Q: The target is a DUF3703 domain-containing protein from Gammaproteobacteria, possibly just one domain of it.

Target sequence: MNFTQAAKPYVEEKLRDAQHAFTNQDEETEFKALEDAHVIGQHSTFHHTRVHYEMLKFGLKRKDTKEVFGQLFRLIGAVTKTAVGLLPEGNTGGANVSPFKPIPLSPANKVILDKIKHAQS

Starting minibinder, 84 residues: MNAKEMLKEIQKLVAKYGGEVAELIQKDEPDSDIFKAVEEFVEDVEKVFEKVEGLNDLEKFILNFLKEMIKFVKSLVEIFKAEQ

This is the structural model for those sequences.
């Protein structure tokens, strides 16, 4: 089972948690769940792109300029990285500097990533 | 310019303008500065699109997808400006 398949149930659980928090009008919990989904899914280009799209939708619902346009750059970056991987030549010398701070790895997310790693074996 | 070169140029523009926007966000600068940076990004990406040639079917799909993303970005800038 590859990482994308092994991570899927955990990413989807966090996305469902975000949806539940949205229906309860709990923006802080909603965003935290999206951050967790990002940490869990970031090594899969599919999950990584999907989670940035969900984070963009979060910013749009709040009409939050900074969140929306920050996530747009992250999303375009994820799409272009995915597209380069589809073409046969290597990615030498790319400008791969992230303009945003990394999301810290919580103990709970570490447990999830350990379960994903075990399921890959 | 081929498709791989186009993607690398867009990656450079994402890093440049994404870094500028991240700094504007961190410093809590006015939204108008964010819009200006995004509009400059859009203009530079559109110039890259104009230079692309010799694409196969997959590369054409990628280019068209990116063009639609840029149209969406432009629409969002206008929507958010109208709410200022």
């Amino acid at each position: 089972m590859n990482f994308t398949q092994a991570a899927k149930p955990y990413v989807e659980e966090k996305l469902r948690d975000a949806q539940h928090a949205f229906t309860n009008q709990d923006e802080e919990t909603e965003f935290k769940a999206l951050e967790d989904a990002h940490v869990i899914g970031q090594h899969s280009t599919f999950h990584h792109t999907r989670v940035h799209y969900e984070m963009l939708k979060f910013g749009l619902k709040r009409k939050d300029t900074k969140e929306v346009f920050g996530q747009l750059f992250r999303l375009i970056g994820a799409v272009t990285k995915t597209a380069v991987g589809l073409l046969p030549e290597g990615n030498t010398g790319g400008a791969n500097v992230s303009p945003f701070k990394p999301i810290p790895l919580s103990p709970a997310n570490k447990v999830i990533l350990d379960k994903i790693k075990h399921a890959q074996s | 310019m081929n498709a791989k070169e186009m993607l690398k140029e867009i990656q450079k523009l994402v890093a440049k303008y994404g870094g500028e926007v991240a700094e504007l966000i961190q410093k809590d600068e006015p939204d108008s500065d964010i819009f200006k940076a995004v509009e400059e990004f859009v203009e530079d990406v559109e110039k890259v699109f104009e230079k692309v040639e010799g694409l196969n079917d997959l590369e054409k799909f990628i280019l068209n997808f990116l063009k639609e993303m840029i149209k969406f970005v432009k629409s969002l800038v206008e929507i958010f400006k109208a709410e200022q």

Where does the binder sit?

A: Its three helices cover a mostly hydrophobic helical surface around target Phe69, Leu72, Phe73 and Ile76, bordered by polar residues and loops. All structures and outcomes here are computed rather than measured, so they may not hold in reality.

Q: What does D31I do in binder helix 2?

A: Asp31 hydrogen-bonds to target Thr65 and forms a salt bridge with target Lys66. The substitution is a predicted gain, so this design becomes the parent, the running best on which further substitutions are made. Ile31 packs against the same two residues, suggesting that covering their nonpolar parts outweighs the lost polar bonds.

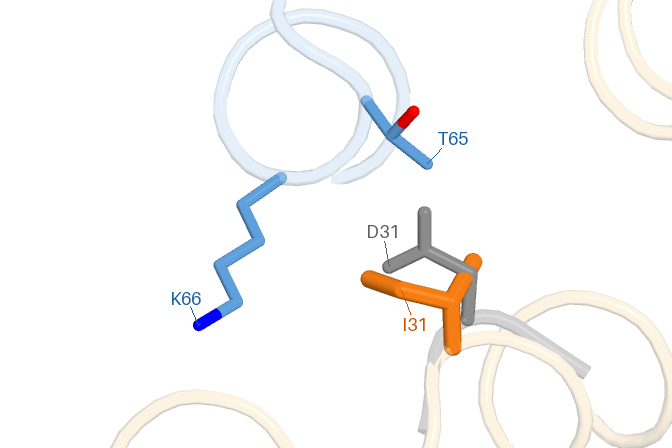
D31I beside target Thr65 and Lys66, with the old side chain gray, the new one orange and target residues blue. In every panel, a dashed line is a polar contact in that particular model; the text counts only contacts that most of the models share.

Q: And L7F in helix 1?

A: Binder Leu7 rests on target Thr80, Ala83 and Val84. The design underperforms in silico, and the parent stays. Phe7 keeps Ala83 but trades the other two for target Leu87, perhaps because a rigid ring fits leucine's space poorly.

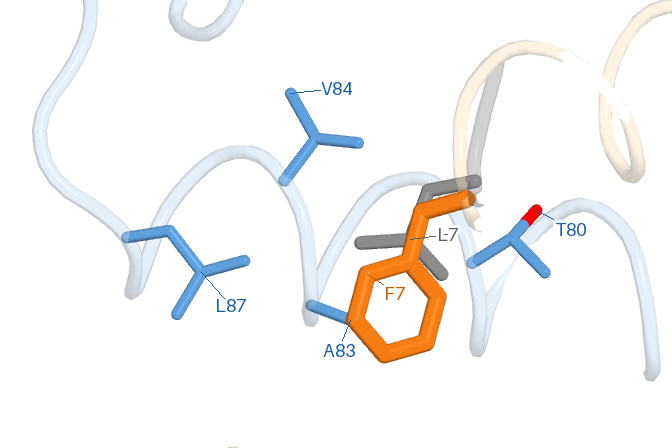
L7F with target Thr80, Ala83, Val84 and Leu87.

Q: What about V38T/I62K?

A: Binder Val38 in helix 2 touches target Phe69 and Phe73, while Ile62 in helix 3 touches target Ala83. The pair comes out ahead in the prediction and is carried forward. Thr38, shaped much like valine, keeps both rings, whereas Lys62 finds no lasting partner. Binder Gln11 gains a hydrogen bond to the target Thr80 backbone, and binder Gln11 and Val14 meet target Thr82. Helix 1 may be settling differently, but neither substitution can be credited alone.

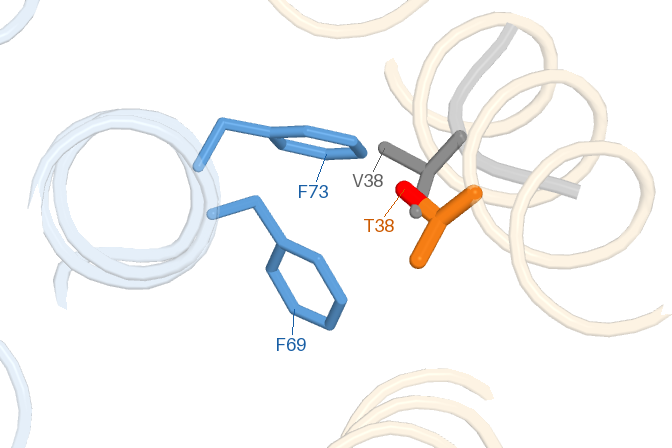
V38T with target Phe69 and Phe73.

Q: How does Q11E fare?

A: Gln11 makes that backbone bond and lies against target Thr82. The calculation disfavors the substitution, so it is dropped. Glu11 still touches Thr82 but loses the bond, plausibly because a carboxylate cannot donate a hydrogen bond as an amide can.

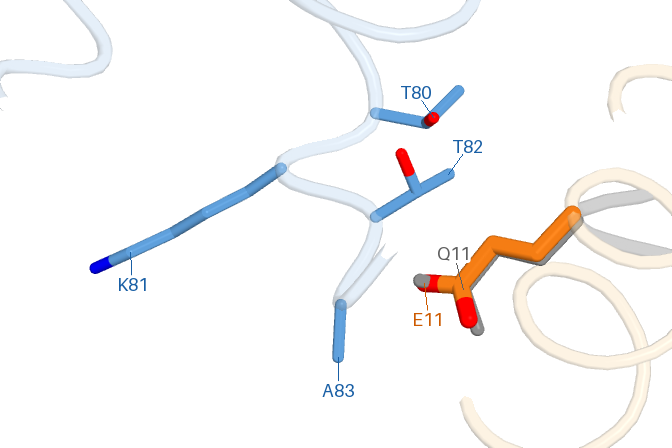
Q11E with target Thr80 through Ala83.

Q: What happens with V73I in helix 3?

A: Binder Val73 contacts target Leu72. The prediction is essentially unchanged, and valine stays. Ile73 meets the same leucine, so its extra carbon seems to add little.

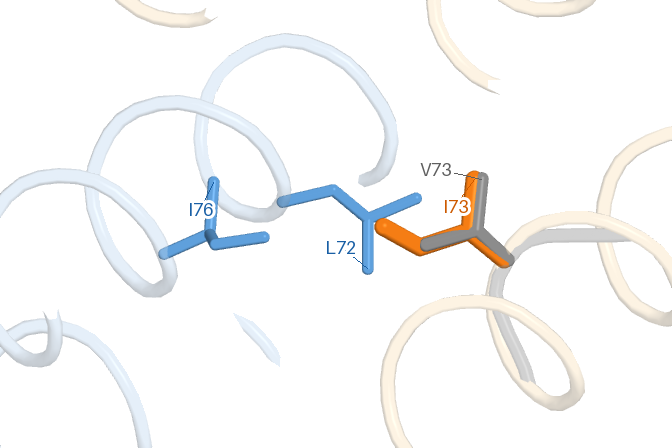
V73I with target Leu72 and Ile76.

Q: And G18A in helix 1?

A: Binder Gly18 only grazes target Phe73. This is a large predicted loss, and the parent stands. Ala18 now presses on the ring, while binder Gln26 loses target Ser98. Glycine probably permits a close approach that even a methyl group obstructs.

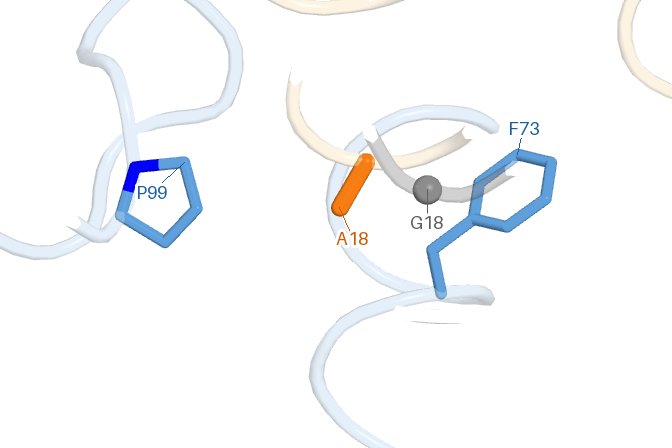
G18A with target Phe73 and Pro99.

Q: What about Y17L next door?

A: Binder Tyr17 lies against target Phe73. The design falls far behind in the prediction and is set aside. Leu17 still reaches Phe73, but binder Phe41 loses that ring and binder Met69 loses target Leu75. Tyrosine may support the surrounding packing in a way leucine cannot.

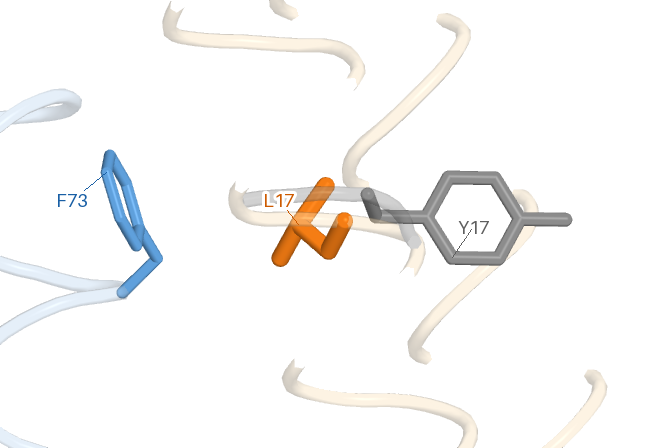
Y17L with target Phe73.

Q: What does Q26E do?

A: Gln26, late in binder helix 1, touches Ser98 in a target loop. The design is about level with the parent in silico and is not kept. Glu26 has no persistent target contact, suggesting that the Ser98 contact is worth little here.

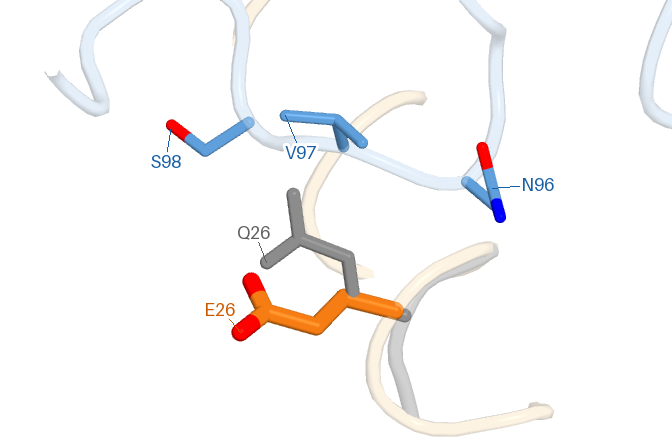
Q26E with target Asn96, Val97 and Ser98.

Q: And I10T, earlier in that helix?

A: Binder Ile10 just brushes target Thr80. The calculation finds little difference, so isoleucine remains. Thr10 is equally peripheral, which may explain why a smaller, more polar residue is tolerated.

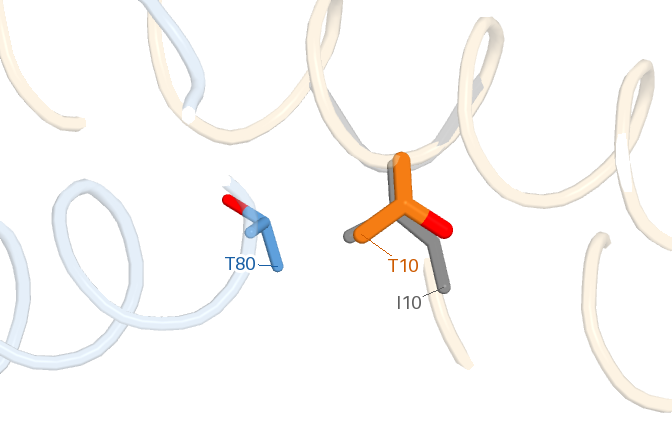
I10T with target Thr80.

Q: How does A22L fare?

A: Ala22 in binder helix 1 sits against target Pro99. This design outperforms the parent in silico and replaces it. Leu22 packs against target Asn96 and Ser98, and binder Gln26 exchanges its Ser98 contact for a hydrogen bond to the Asn96 backbone. The larger side chain probably fills space beside the loop and helps position that bond.

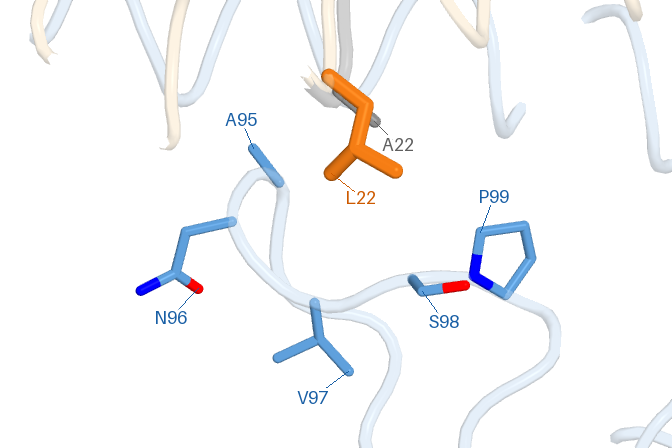
A22L with the target loop from Ala95 to Pro99.

Q: What about D28N?

A: Asp28, in the binder loop after helix 1, forms a salt bridge with target Lys66. The substitution is computed to be roughly neutral and is not adopted. Asn28 hydrogen-bonds to the same lysine, apparently an adequate replacement for the charge pair.

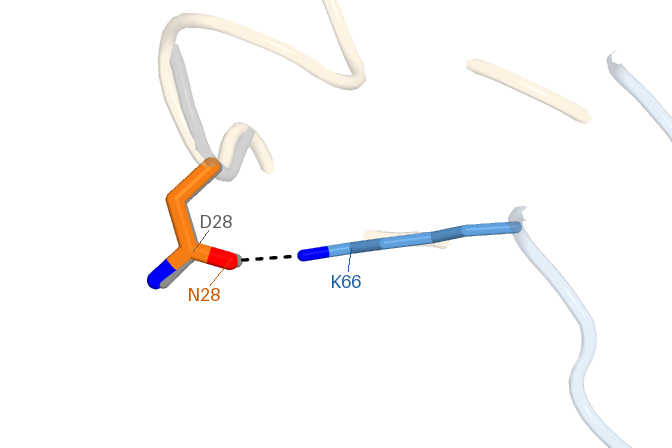
D28N with target Lys66.

Q: What happens with Y17F/L76F?

A: Binder Tyr17 contacts target Phe73, and Leu76 in binder helix 3 contacts target Leu60 and Leu72. The pair is strongly disfavored by the calculation, leaving the parent in place. Both new rings keep those partners, and Phe76 adds target Phe69, so the contacts do not explain the result. The missing hydroxyl or crowding at position 76 could be responsible.

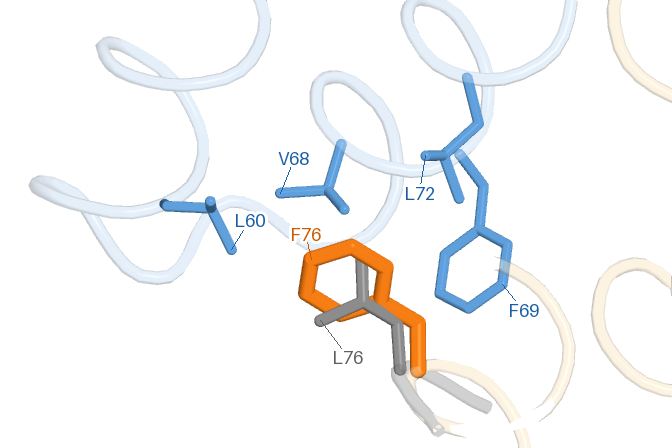
L76F with target Leu60, Val68, Phe69 and Leu72.

Q: And I10R?

A: Binder Ile10 has only its glancing contact with target Thr80. The design underperforms by a wide margin in silico and is discarded. Arg10 packs against Thr80, but binder Leu7, Tyr17 and Leu22 lose target Thr80, Phe73 and Asn96, respectively. Since threonine is tolerated on an earlier parent, arginine's length or charge may be disturbing helix 1.

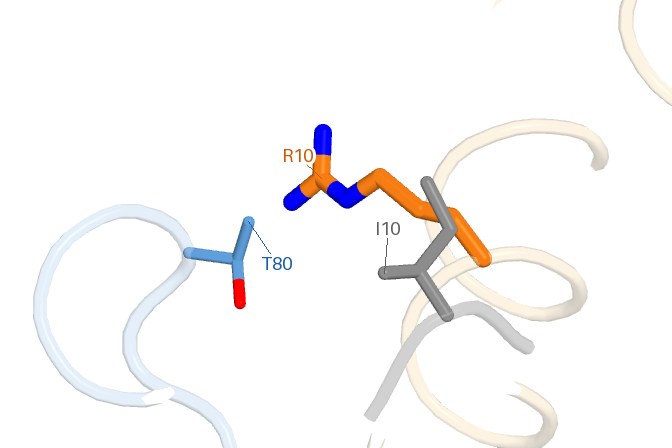
I10R with target Thr80.

Q: What does Q26A do?

A: In this parent, binder Gln26 hydrogen-bonds to the target Asn96 backbone. The predicted loss is large, so glutamine stays. Ala26 scarcely reaches target Pro99, and binder Leu22 moves from target Asn96 and Ser98 to Gly70 and Arg74. The bond likely secures the loop contact. That fits the neutral Q26E, whose parent has no such bond to lose.

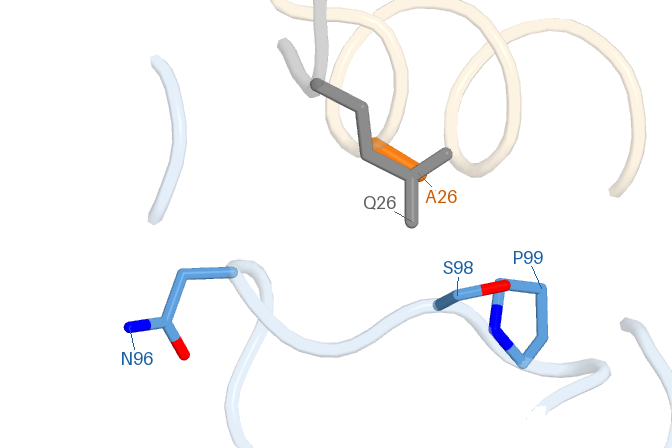
Q26A with target Asn96, Ser98 and Pro99.

Q: How about L7S/V14Q, both in helix 1?

A: Binder Leu7 touches target Thr80, and binder Val14 touches target Thr82. The pair is computed to be highly unfavorable and is dropped. Ser7 makes no stable contact, while Gln14 leaves Thr82, hydrogen-bonds to the target Phe73 backbone and meets target Ile76 and Gly77. The new bond may not repay the lost hydrophobic packing, though the two effects cannot be separated.

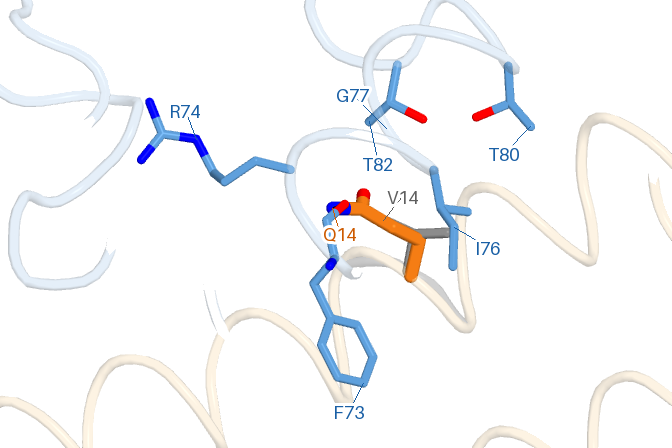
V14Q with target Phe73, Ile76, Gly77, Thr82 and nearby residues.

Q: And I10T/F41L?

A: Binder Ile10 skims target Thr80, while Phe41 in binder helix 2 spans target Phe73 and Ile76. The design comes out far behind in the prediction, and the parent holds. Thr10 loses touch with the target, Leu41 retains only Phe73, and binder Tyr17 loses that ring. Shrinking Phe41 is the likelier cause, since I10T alone is neutral, although on an earlier parent.

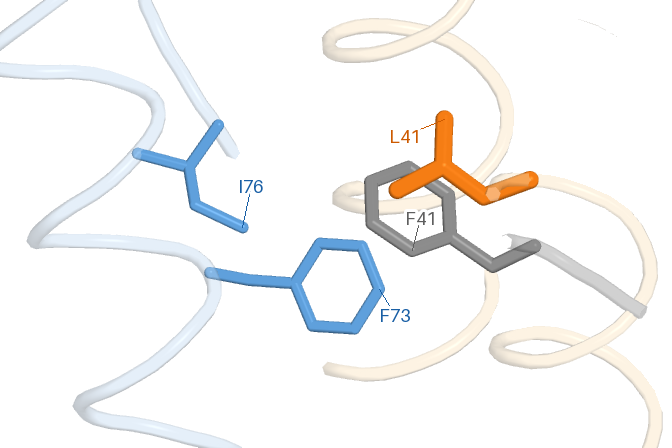
F41L with target Phe73 and Ile76.

Q: Which design is best overall?

A: The one carrying A22L/D31I/V38T/I62K, which far outperforms the start in silico and has a confidently predicted interface.

Its sequence: MNAKEMLKEIQKLVAKYGGEVLELIQKDEPISDIFKATEEFVEDVEKVFEKVEGLNDLEKFKLNFLKEMIKFVKSLVEIFKAEQ

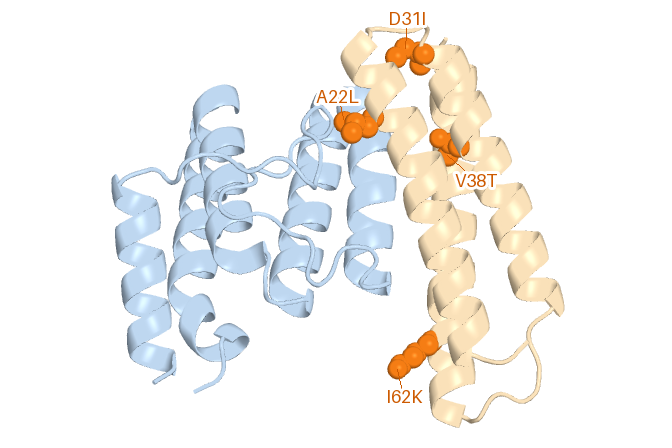
The final complex, with the target pale blue, the binder pale orange and side chains that differ from the start as orange spheres.

Q: What does this target want from a binder?

A: The predictions favor a closely fitted hydrophobic center. Binder Tyr17, Val21 and Phe41 surround target Phe73, with Gly18 apparently leaving it room. Binder Ile34, Phe35, Val77 and Phe80 cover target Phe69, and threonine at 38, accepted together with Lys62, touches both rings. Binder Phe72, Val73 and Leu76 cover target Leu72, while binder Phe65 and Met69 meet target Val79.

At the edges, they favor nonpolar side chains at binder positions 7, 22 and 31, and glutamines at 11 and 26 that bond to the target backbone. Either aspartate or asparagine at 28 suits target Lys66.

They disfavor added bulk at binder positions 7 and 18, arginine at 10, glutamate at 11, leucine at 17 and alanine at 26. The paired designs also argue, less directly, against making 7 and 14 polar, shrinking 41, or putting phenylalanine at both 17 and 76.